Edits to a minibinder against a Clostridium tetani sigma factor

The target is an RNA polymerase sigma factor from Clostridium tetani, possibly a single domain of it.

Target sequence: MMLNRNKNKDKSKHFNQLVSMIWPDVVKYIFSITKNETLTEDVLQNTLIIAYKNFSKLKDIDKFKSWVFTIARRESITLIKKYKREVTIKNNIIEIIPDENFSLPEQCILREELIML

Starting binder sequence: MSAEEIIEEILKEFIEFMIKYIDNVSAVVAFFEKILNNEDLKIALKEKKDYKEEARKVFEELISGLSEEKKAKARDYYHWFLALLAIMLEEQ

This is the structural model for those sequences.
């Protein structure tokens, strides 16, 4: 029986190894959506935290990259909307962020399926 | 050492290592595992929860001499490092 501390160490090591394989692609993907370096940094941090918290629920490790990209897309959209609202309040001007190939995402359904895998 | 001193020392150690091995992701990731197992850091983070602003200042000073390409890589590693610290605090 493994100690709880050893299980967390193994989880962290495995997660970081998988992230290292895809990390440059994750950063490029986020920037392609946000078009903003500051937002990209914030989205990357949020994406990694959410992915780590839910990593133990991912049953098919071959889907790690697509699963992380799904999280990254949702976090990018969320932070773009937050930034847009803050700018609008400040300047009393509404600035429309271009919708670059967004379909209506199945965010809640996909996330639940990935978590339950 | 105070909590602030512990955080600053480990941050400087991380940044110096990351700069030295900036093109070797495996080496930087291995260093993350060392940091995640540092119990003194975990205790210090619980005591000094507003560490991010000072950490940013130290980080920007230490990378100021890098090329813009290497600064971009360093910032990506730094945000990954900050995510790991946040995870450490939640894994109480």
């Amino acid at each position: 029986m493994m100690l709880n501390r050893n299980k967390n160490k193994d989880k962290s090591k495995h997660f970081n190894q998988l992230v290292s394989m895809i990390w440059p692609d994750v950063v490029k993907y986020i920037f392609s959506i946000t078009k903003n370096e500051t937002l990209t940094e914030d989205v990357l941090q949020n994406t990694l935290i959410i992915a780590y918290k839910n990593f133990s629920k991912l049953k098919d490790i071959d889907k790690f990259k697509s699963w992380v990209f799904t999280i990254a897309r949702r976090e990018s959209i969320t932070l773009i909307k937050k930034y847009k609202r803050e700018v609008t309040i400040k300047n009393n001007i509404i600035e429309i962020i271009p919708d670059e190939n967004f379909s209506l995402p199945e965010q809640c359904i996909l996330r639940e399926e990935l978590i339950m895998l | 050492m105070s909590a602030e001193e512990i955080i600053e020392e480990i941050l400087k150690e991380f940044i110096e290592f990351m700069i030295k091995y900036i093109d070797n992701v495996s080496a930087v990731v291995a260093f993350f595992e060392k940091i995640l197992n540092n119990e003194d850091l975990k205790i210090a983070l619980k005591e000094k929860k507003d560490y991010k602003e000072e950490a940013r200042k130290v980080f920007e000073e230490l990378i100021s001499g890098l090329s813009e390409e290497k600064k971009a890589k360093a910032r990506d590693y730094y945000h990954w490092f900050l995510a790991l610290l946040a995870i450490m605090l939640e894994e109480q």

All structures and binding changes described here are computational predictions, not experimental observations.

Problem: What happens when the binder's Leu82, in helix 5, is changed to Asp?

Solution: The modelled interface deteriorates. Leu82 only grazes target Gln45, yet with Asp the binder has no reliable placement. A charge may be hard to accommodate at this edge of the interface.

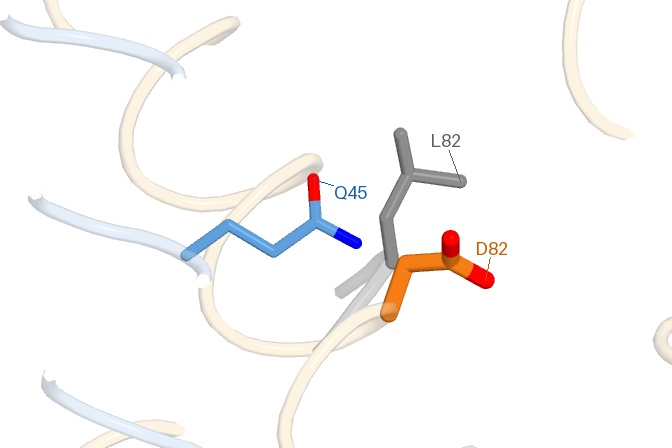
Leu82 to Asp, overlaid on the earlier pose near target Gln45, with the old side chain gray, the new one orange and target residues blue. These views use one predicted model apiece and draw its polar contacts as dashes; some don't hold up in repeat predictions, and the text doesn't count them.

Problem: How does the starting binder respond to Tyr77 to Ile, in helix 5, with Glu91 to Tyr, in the final loop?

Solution: The modelled interface deteriorates. Tyr77 lay against target Trp23 and Glu91 against target Tyr52, but the new pose is too uncertain to read. Either edit could be responsible.

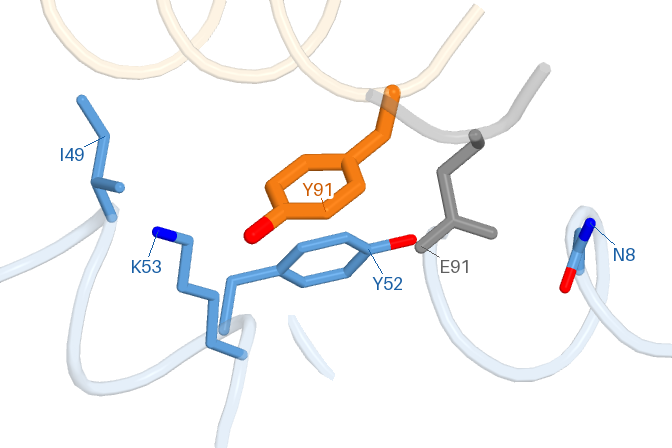
Glu91 to Tyr, with target Ile49, Tyr52 and Lys53.

Problem: Does Leu84 to Val, in binder helix 5, make a difference?

Solution: The modelled interface is about as good as before. The shorter Val gives up a faint contact with target Asn16, and binder Trp80 leaves target Leu48. Neither contact appears essential.

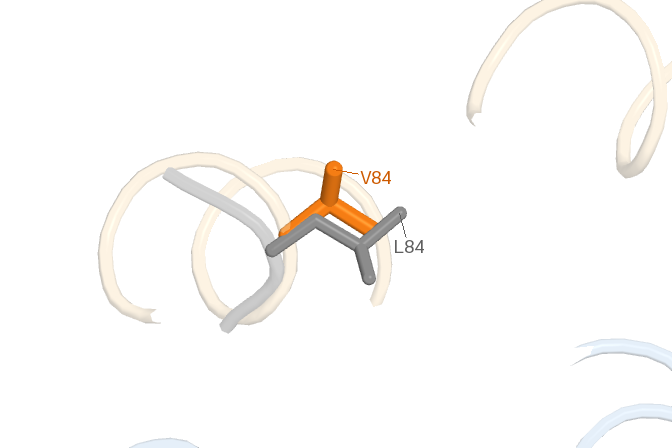
Leu84 to Val, with the old binder overlaid on the new pose and no target residue near enough to draw.

Problem: What follows from Leu82 to Ile together with Glu90 to Arg, both in binder helix 5?

Solution: The modelled interface deteriorates, and no dependable pose emerges. Leu82 brushed target Gln45, while Glu90 formed a salt bridge with target Lys53. Arg cannot make that pairing, and Ile branches closer to the backbone than Leu, but their effects cannot be separated here.

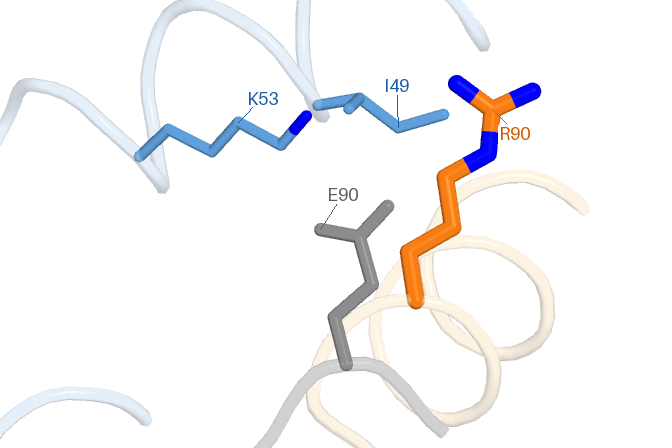
Glu90 to Arg, with target Ile49 and Lys53.

Problem: What does Glu33 to Asp do in binder helix 2?

Solution: It leaves the modelled interface essentially level. Glu33 rested against target Lys13, whereas Asp, equally charged but shorter, just reaches target Asn16. The Lys13 contact seems dispensable.

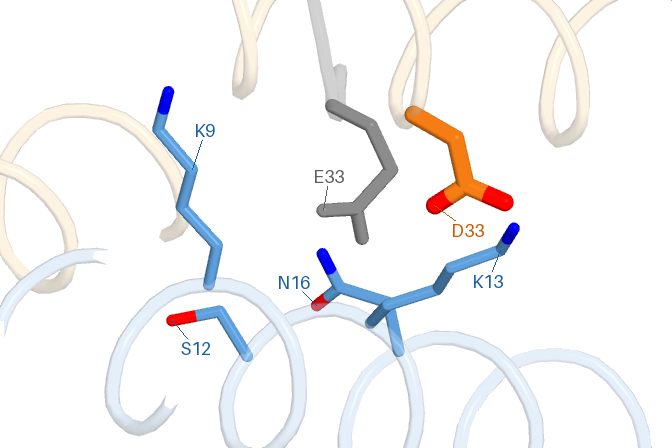
Glu33 to Asp, with target Lys9, Ser12, Lys13 and Asn16.

Problem: How does the binder fare with Asn37 to Val in helix 2 and Asp76 to Tyr in helix 5?

Solution: The modelled interface holds steady. Val37 lacks the contact Asn made with target Lys9. Tyr76 lies against target Trp23, whereas Asp also reached target Val27. The edits may each be neutral or may offset one another.

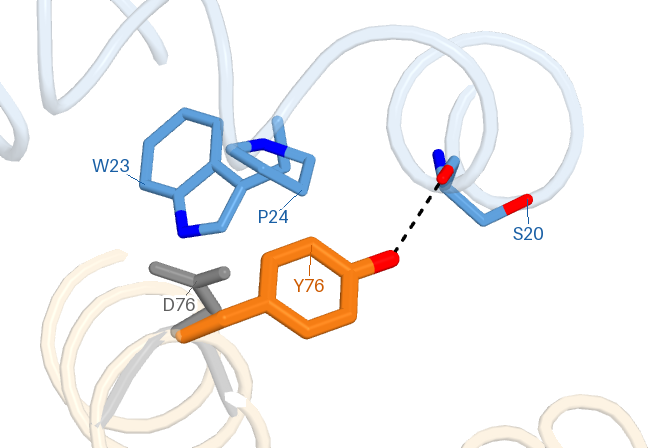
Asp76 to Tyr, with the old binder overlaid on the new pose, beside target Ser20, Trp23 and Pro24.

Problem: What comes of Val29 to Glu and Leu36 to Lys, both in binder helix 2?

Solution: The modelled interface deteriorates. Val29 sat against target Asn16, and Leu36 lightly touched target Ser12 and Asn16. Their replacements leave the pose unresolved, perhaps because partly burying charged groups is costly.

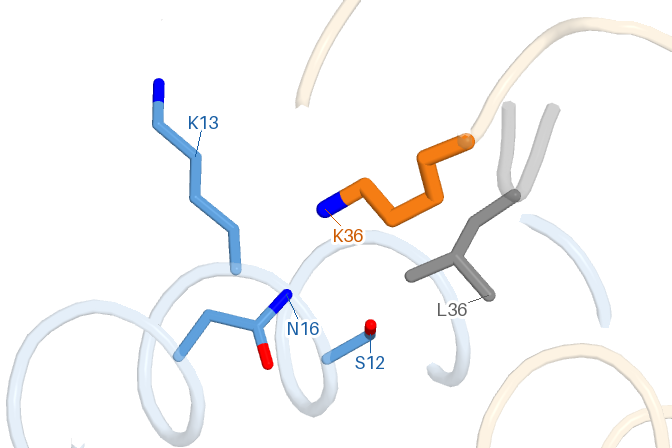
Leu36 to Lys, with target Ser12, Lys13 and Asn16.

Problem: What if Leu84 to Tyr accompanies Glu90 to Arg in binder helix 5?

Solution: There is little change in the modelled interface. Tyr84 packs against and hydrogen-bonds to target Asn16, which Leu only skimmed. Position 90 trades its salt bridge with target Lys53 for contact with target Ile49. A gain may cancel a loss, but Arg90 is tolerable in this pairing.

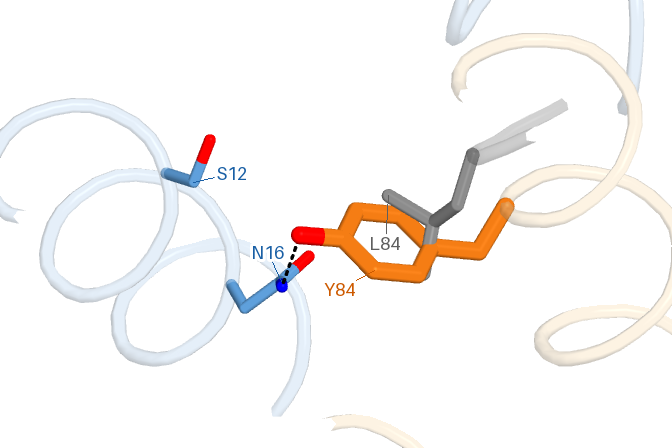
Leu84 to Tyr, with target Ser12 and Asn16.

Problem: What is the effect of His79 to Leu in binder helix 5?

Solution: The modelled interface improves greatly, making this the best design so far. His79 touched and hydrogen-bonded to target Glu41. Leu loses the bond but keeps the packing and adds target Leu44. Binder Ile87 also gains target Leu48, while binder Trp80 loses it and binder Asp76 leaves target Val27. Covering nonpolar surface is probably worth more here than the hydrogen bond.

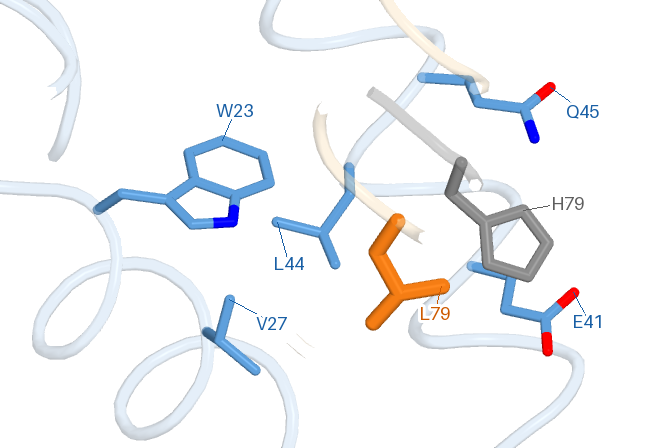
His79 to Leu, with target Trp23, Val27, Glu41, Leu44 and Gln45.

Problem: With Leu79 carried forward, what do the binder edits Glu33 to Lys and Asp76 to Tyr do?

Solution: The modelled interface deteriorates sharply. In the best design so far, Glu33 hydrogen-bonds to target Ser12 and Asn16 and touches target Lys13, while Asp76 makes a backbone hydrogen bond with target Trp23. The edited binder has no trustworthy pose. Repulsion between Lys33 and the target's nearby lysines is one possible contributor.

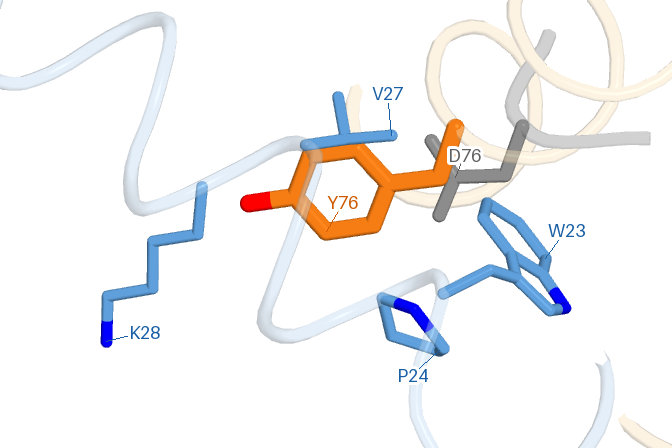
Asp76 to Tyr, with target Trp23, Pro24, Val27 and Lys28.

Problem: What results from Trp80 to Phe in binder helix 5?

Solution: The modelled interface deteriorates. Trp80 spans target Asn16, Val19, Ser20 and Trp23, and Phe keeps these except Asn16 while adding Leu48. Binder Val29 gains target Ser20, and binder Asp76 and Tyr77 settle against target Trp23, but binder Leu79 loses target Leu44. The broader Trp ring probably fills this site better and helps seat its neighbour.

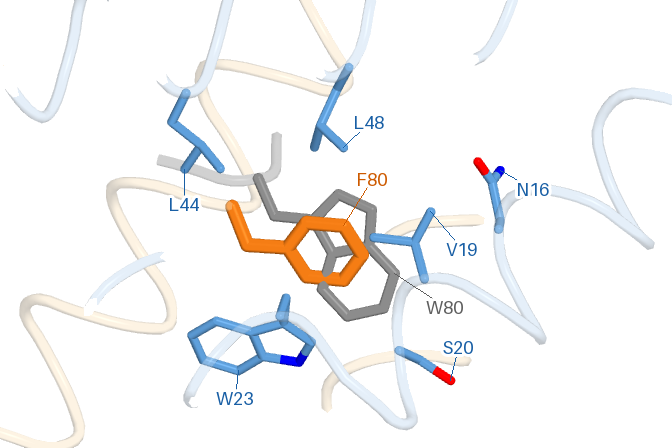
Trp80 to Phe, with target Asn16, Val19, Ser20, Trp23, Leu44 and Leu48.

Problem: What does Asp76 to Tyr do alone in the best design so far?

Solution: On its own, it makes the modelled interface deteriorate. Tyr packs against target Trp23 and Val27, but the backbone hydrogen bond with Trp23 disappears, as does the contact of binder Ala83 with target Gln45. The decline is milder than with Lys33 present, suggesting that Lys33 added harm of its own.

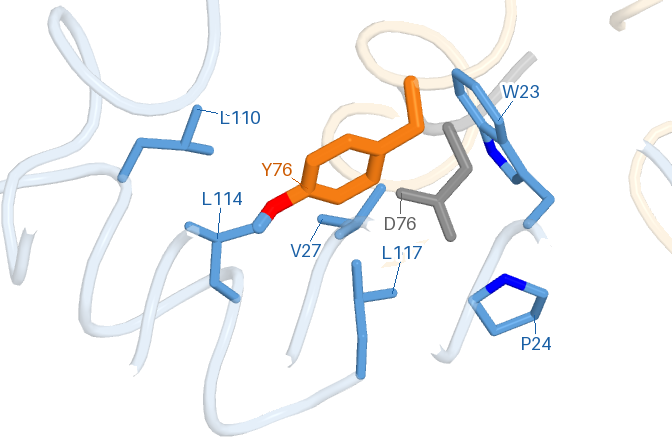
Asp76 to Tyr, with target Trp23, Pro24 and Val27 among the residues drawn.

Problem: And if Asp76 to Tyr is paired with Asn24 to Asp, in a binder loop?

Solution: Again the modelled interface deteriorates. Neither residue at position 24 has a lasting target contact. Tyr76 lies against target Trp23 and Val27 and this time keeps the backbone hydrogen bond. The contacts therefore do not explain the decline, and losing that bond cannot be the whole trouble with Tyr.

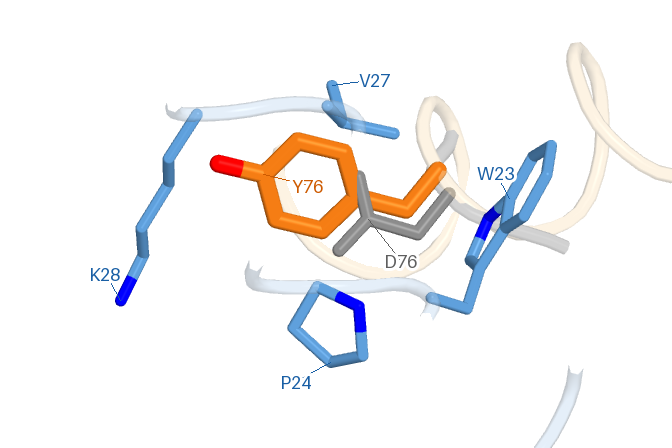
Asp76 to Tyr, with target Trp23, Pro24, Val27 and Lys28.

Problem: How do Asp76 to Phe and Leu84 to Ile work together in binder helix 5?

Solution: With this pair, the modelled interface deteriorates. Phe76 replaces the backbone hydrogen bond with packing on target Trp23 and Val27. Ile84 grazes target Asn16 as Leu did, and binder Ile87 loses target Leu48. Neither edit is isolated, but the result fits an aromatic ring at 76 being unhelpful once Leu79 is present.

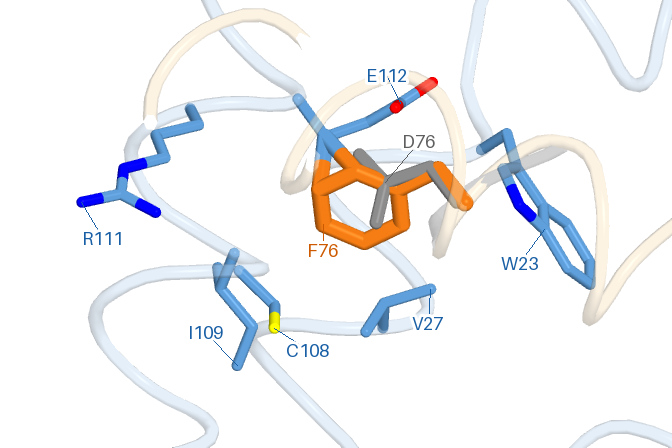
Asp76 to Phe, with the old binder overlaid on the new pose and target Trp23 and Val27 among the residues drawn.

Problem: What happens with Lys48 to Ser, in a binder loop, and Ala83 to Gly, in helix 5?

Solution: The modelled interface improves markedly, and both edits join Leu79 in the best design so far. Binder position 48 has no persistent target contact before or after. Ala83 pressed against target Gln45 and Leu48, which Gly only skims. Binder Trp80 gains a hydrogen bond to target Asn16, while binder Glu91 loses its hydrogen bond and packing with target Tyr52. Removing a methyl group may let the helix settle differently, but the credit belongs to the pair.

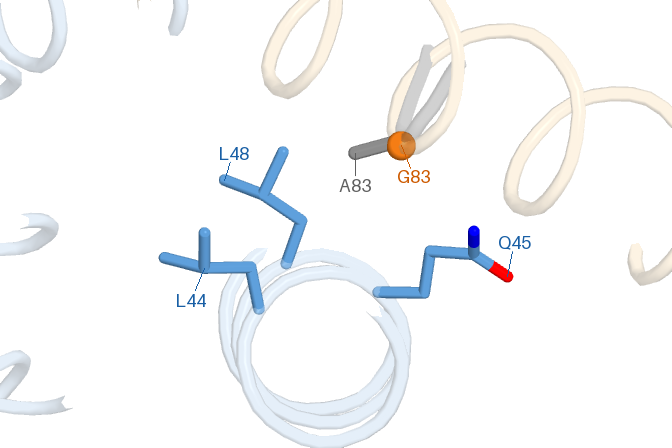
Ala83 to Gly, with target Leu44, Gln45 and Leu48.

Problem: In this updated binder, what does Leu82 to Phe do?

Solution: The modelled interface deteriorates severely. Leu82 now rests against target Glu41, and with Phe no credible pose is found. Given the Asp and Ile designs, this position may need both the nonpolar character and the particular shape of Leu.

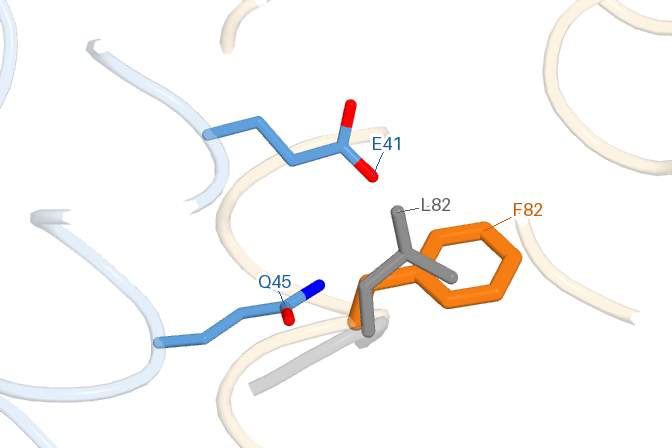
Leu82 to Phe, with target Glu41 and Gln45.

Problem: What is the result of Ile87 to Val with Glu90 to Met in binder helix 5?

Solution: A large deterioration of the modelled interface follows. Val87 still meets target Leu48, Ile49 and Tyr52, though with a smaller side chain. Met90 keeps target Ile49 but cannot form the salt bridge with target Lys53. Binder Trp80 loses its hydrogen bond to target Asn16, while binder Glu91 regains one to target Tyr52. Thinner packing and lost polar contacts may both contribute.

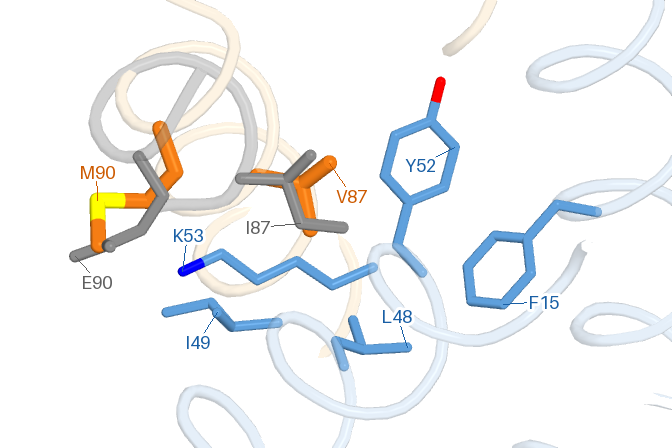
Ile87 to Val and Glu90 to Met, with target Phe15, Leu48, Ile49, Tyr52 and Lys53.

Problem: How does Glu33 to Ser, in binder helix 2, affect the best design so far?

Solution: The modelled interface improves, and the edit is kept. Glu33 leaned on target Lys13, whereas Ser lightly touches target Ser12, Lys13 and Asn16. Binder Val29 gains target Gln17, and binder Leu36 gains target Ser12 and Tyr52, although the salt bridge from binder Glu90 to target Lys53 is lost. A small, uncharged residue may let helix 2 pack more closely, since shortening to Asp in the starting binder made little difference.

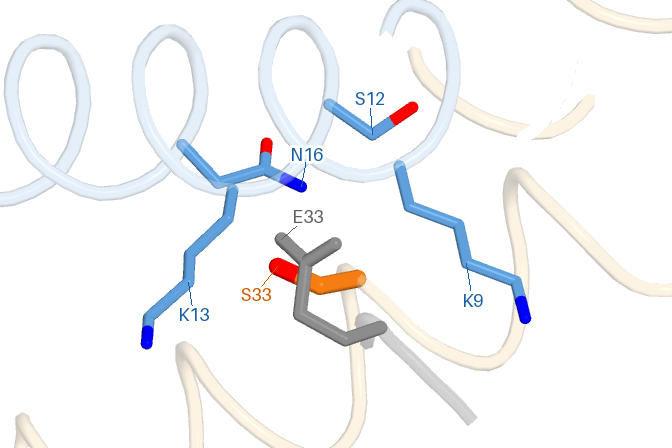
Glu33 to Ser, with target Lys9, Ser12, Lys13 and Asn16.

The best design overall carries Glu33 to Ser, Lys48 to Ser, His79 to Leu and Ala83 to Gly. Its interface is confidently modelled and predicted to be far better than that of the starting binder.

Final binder sequence: MSAEEIIEEILKEFIEFMIKYIDNVSAVVAFFSKILNNEDLKIALKESKDYKEEARKVFEELISGLSEEKKAKARDYYLWFLGLLAIMLEEQ

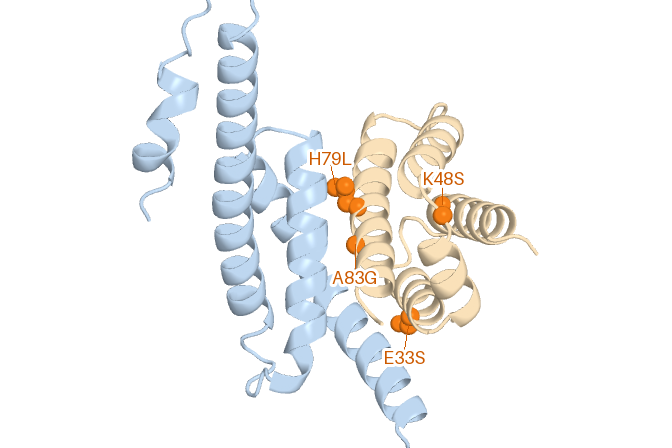
The final complex, with the target pale blue, the binder pale orange and side chains that differ from the start as orange spheres.

The predictions favor a largely nonpolar face on binder helix 5. Leu79 covers target Val27, Glu41 and Leu44, while the large ring of Trp80 spans target Asn16, Val19, Ser20 and Trp23 and hydrogen-bonds to Asn16. Leu82 fits against target Glu41 and Gln45, and Ile87 against target Leu48, Ile49 and Tyr52. Binder Asp76 and Lys52 add hydrogen bonds to target Trp23 and Gln45, respectively. On helix 2, the predictions favor a small, neutral Ser33 between nonpolar Val29 and Leu36. Gly83 and Ser48 are supported only as a pair.

The predictions disfavor Phe at binder position 80, Asp or Phe at 82, and aromatic rings at 76 alongside Leu79. Evidence against charges at 29 and 36, Lys at 33, Ile at 82, and Val87 with Met90 comes only from paired edits. Position 84 appears more forgiving, and the salt bridge to target Lys53 is not required.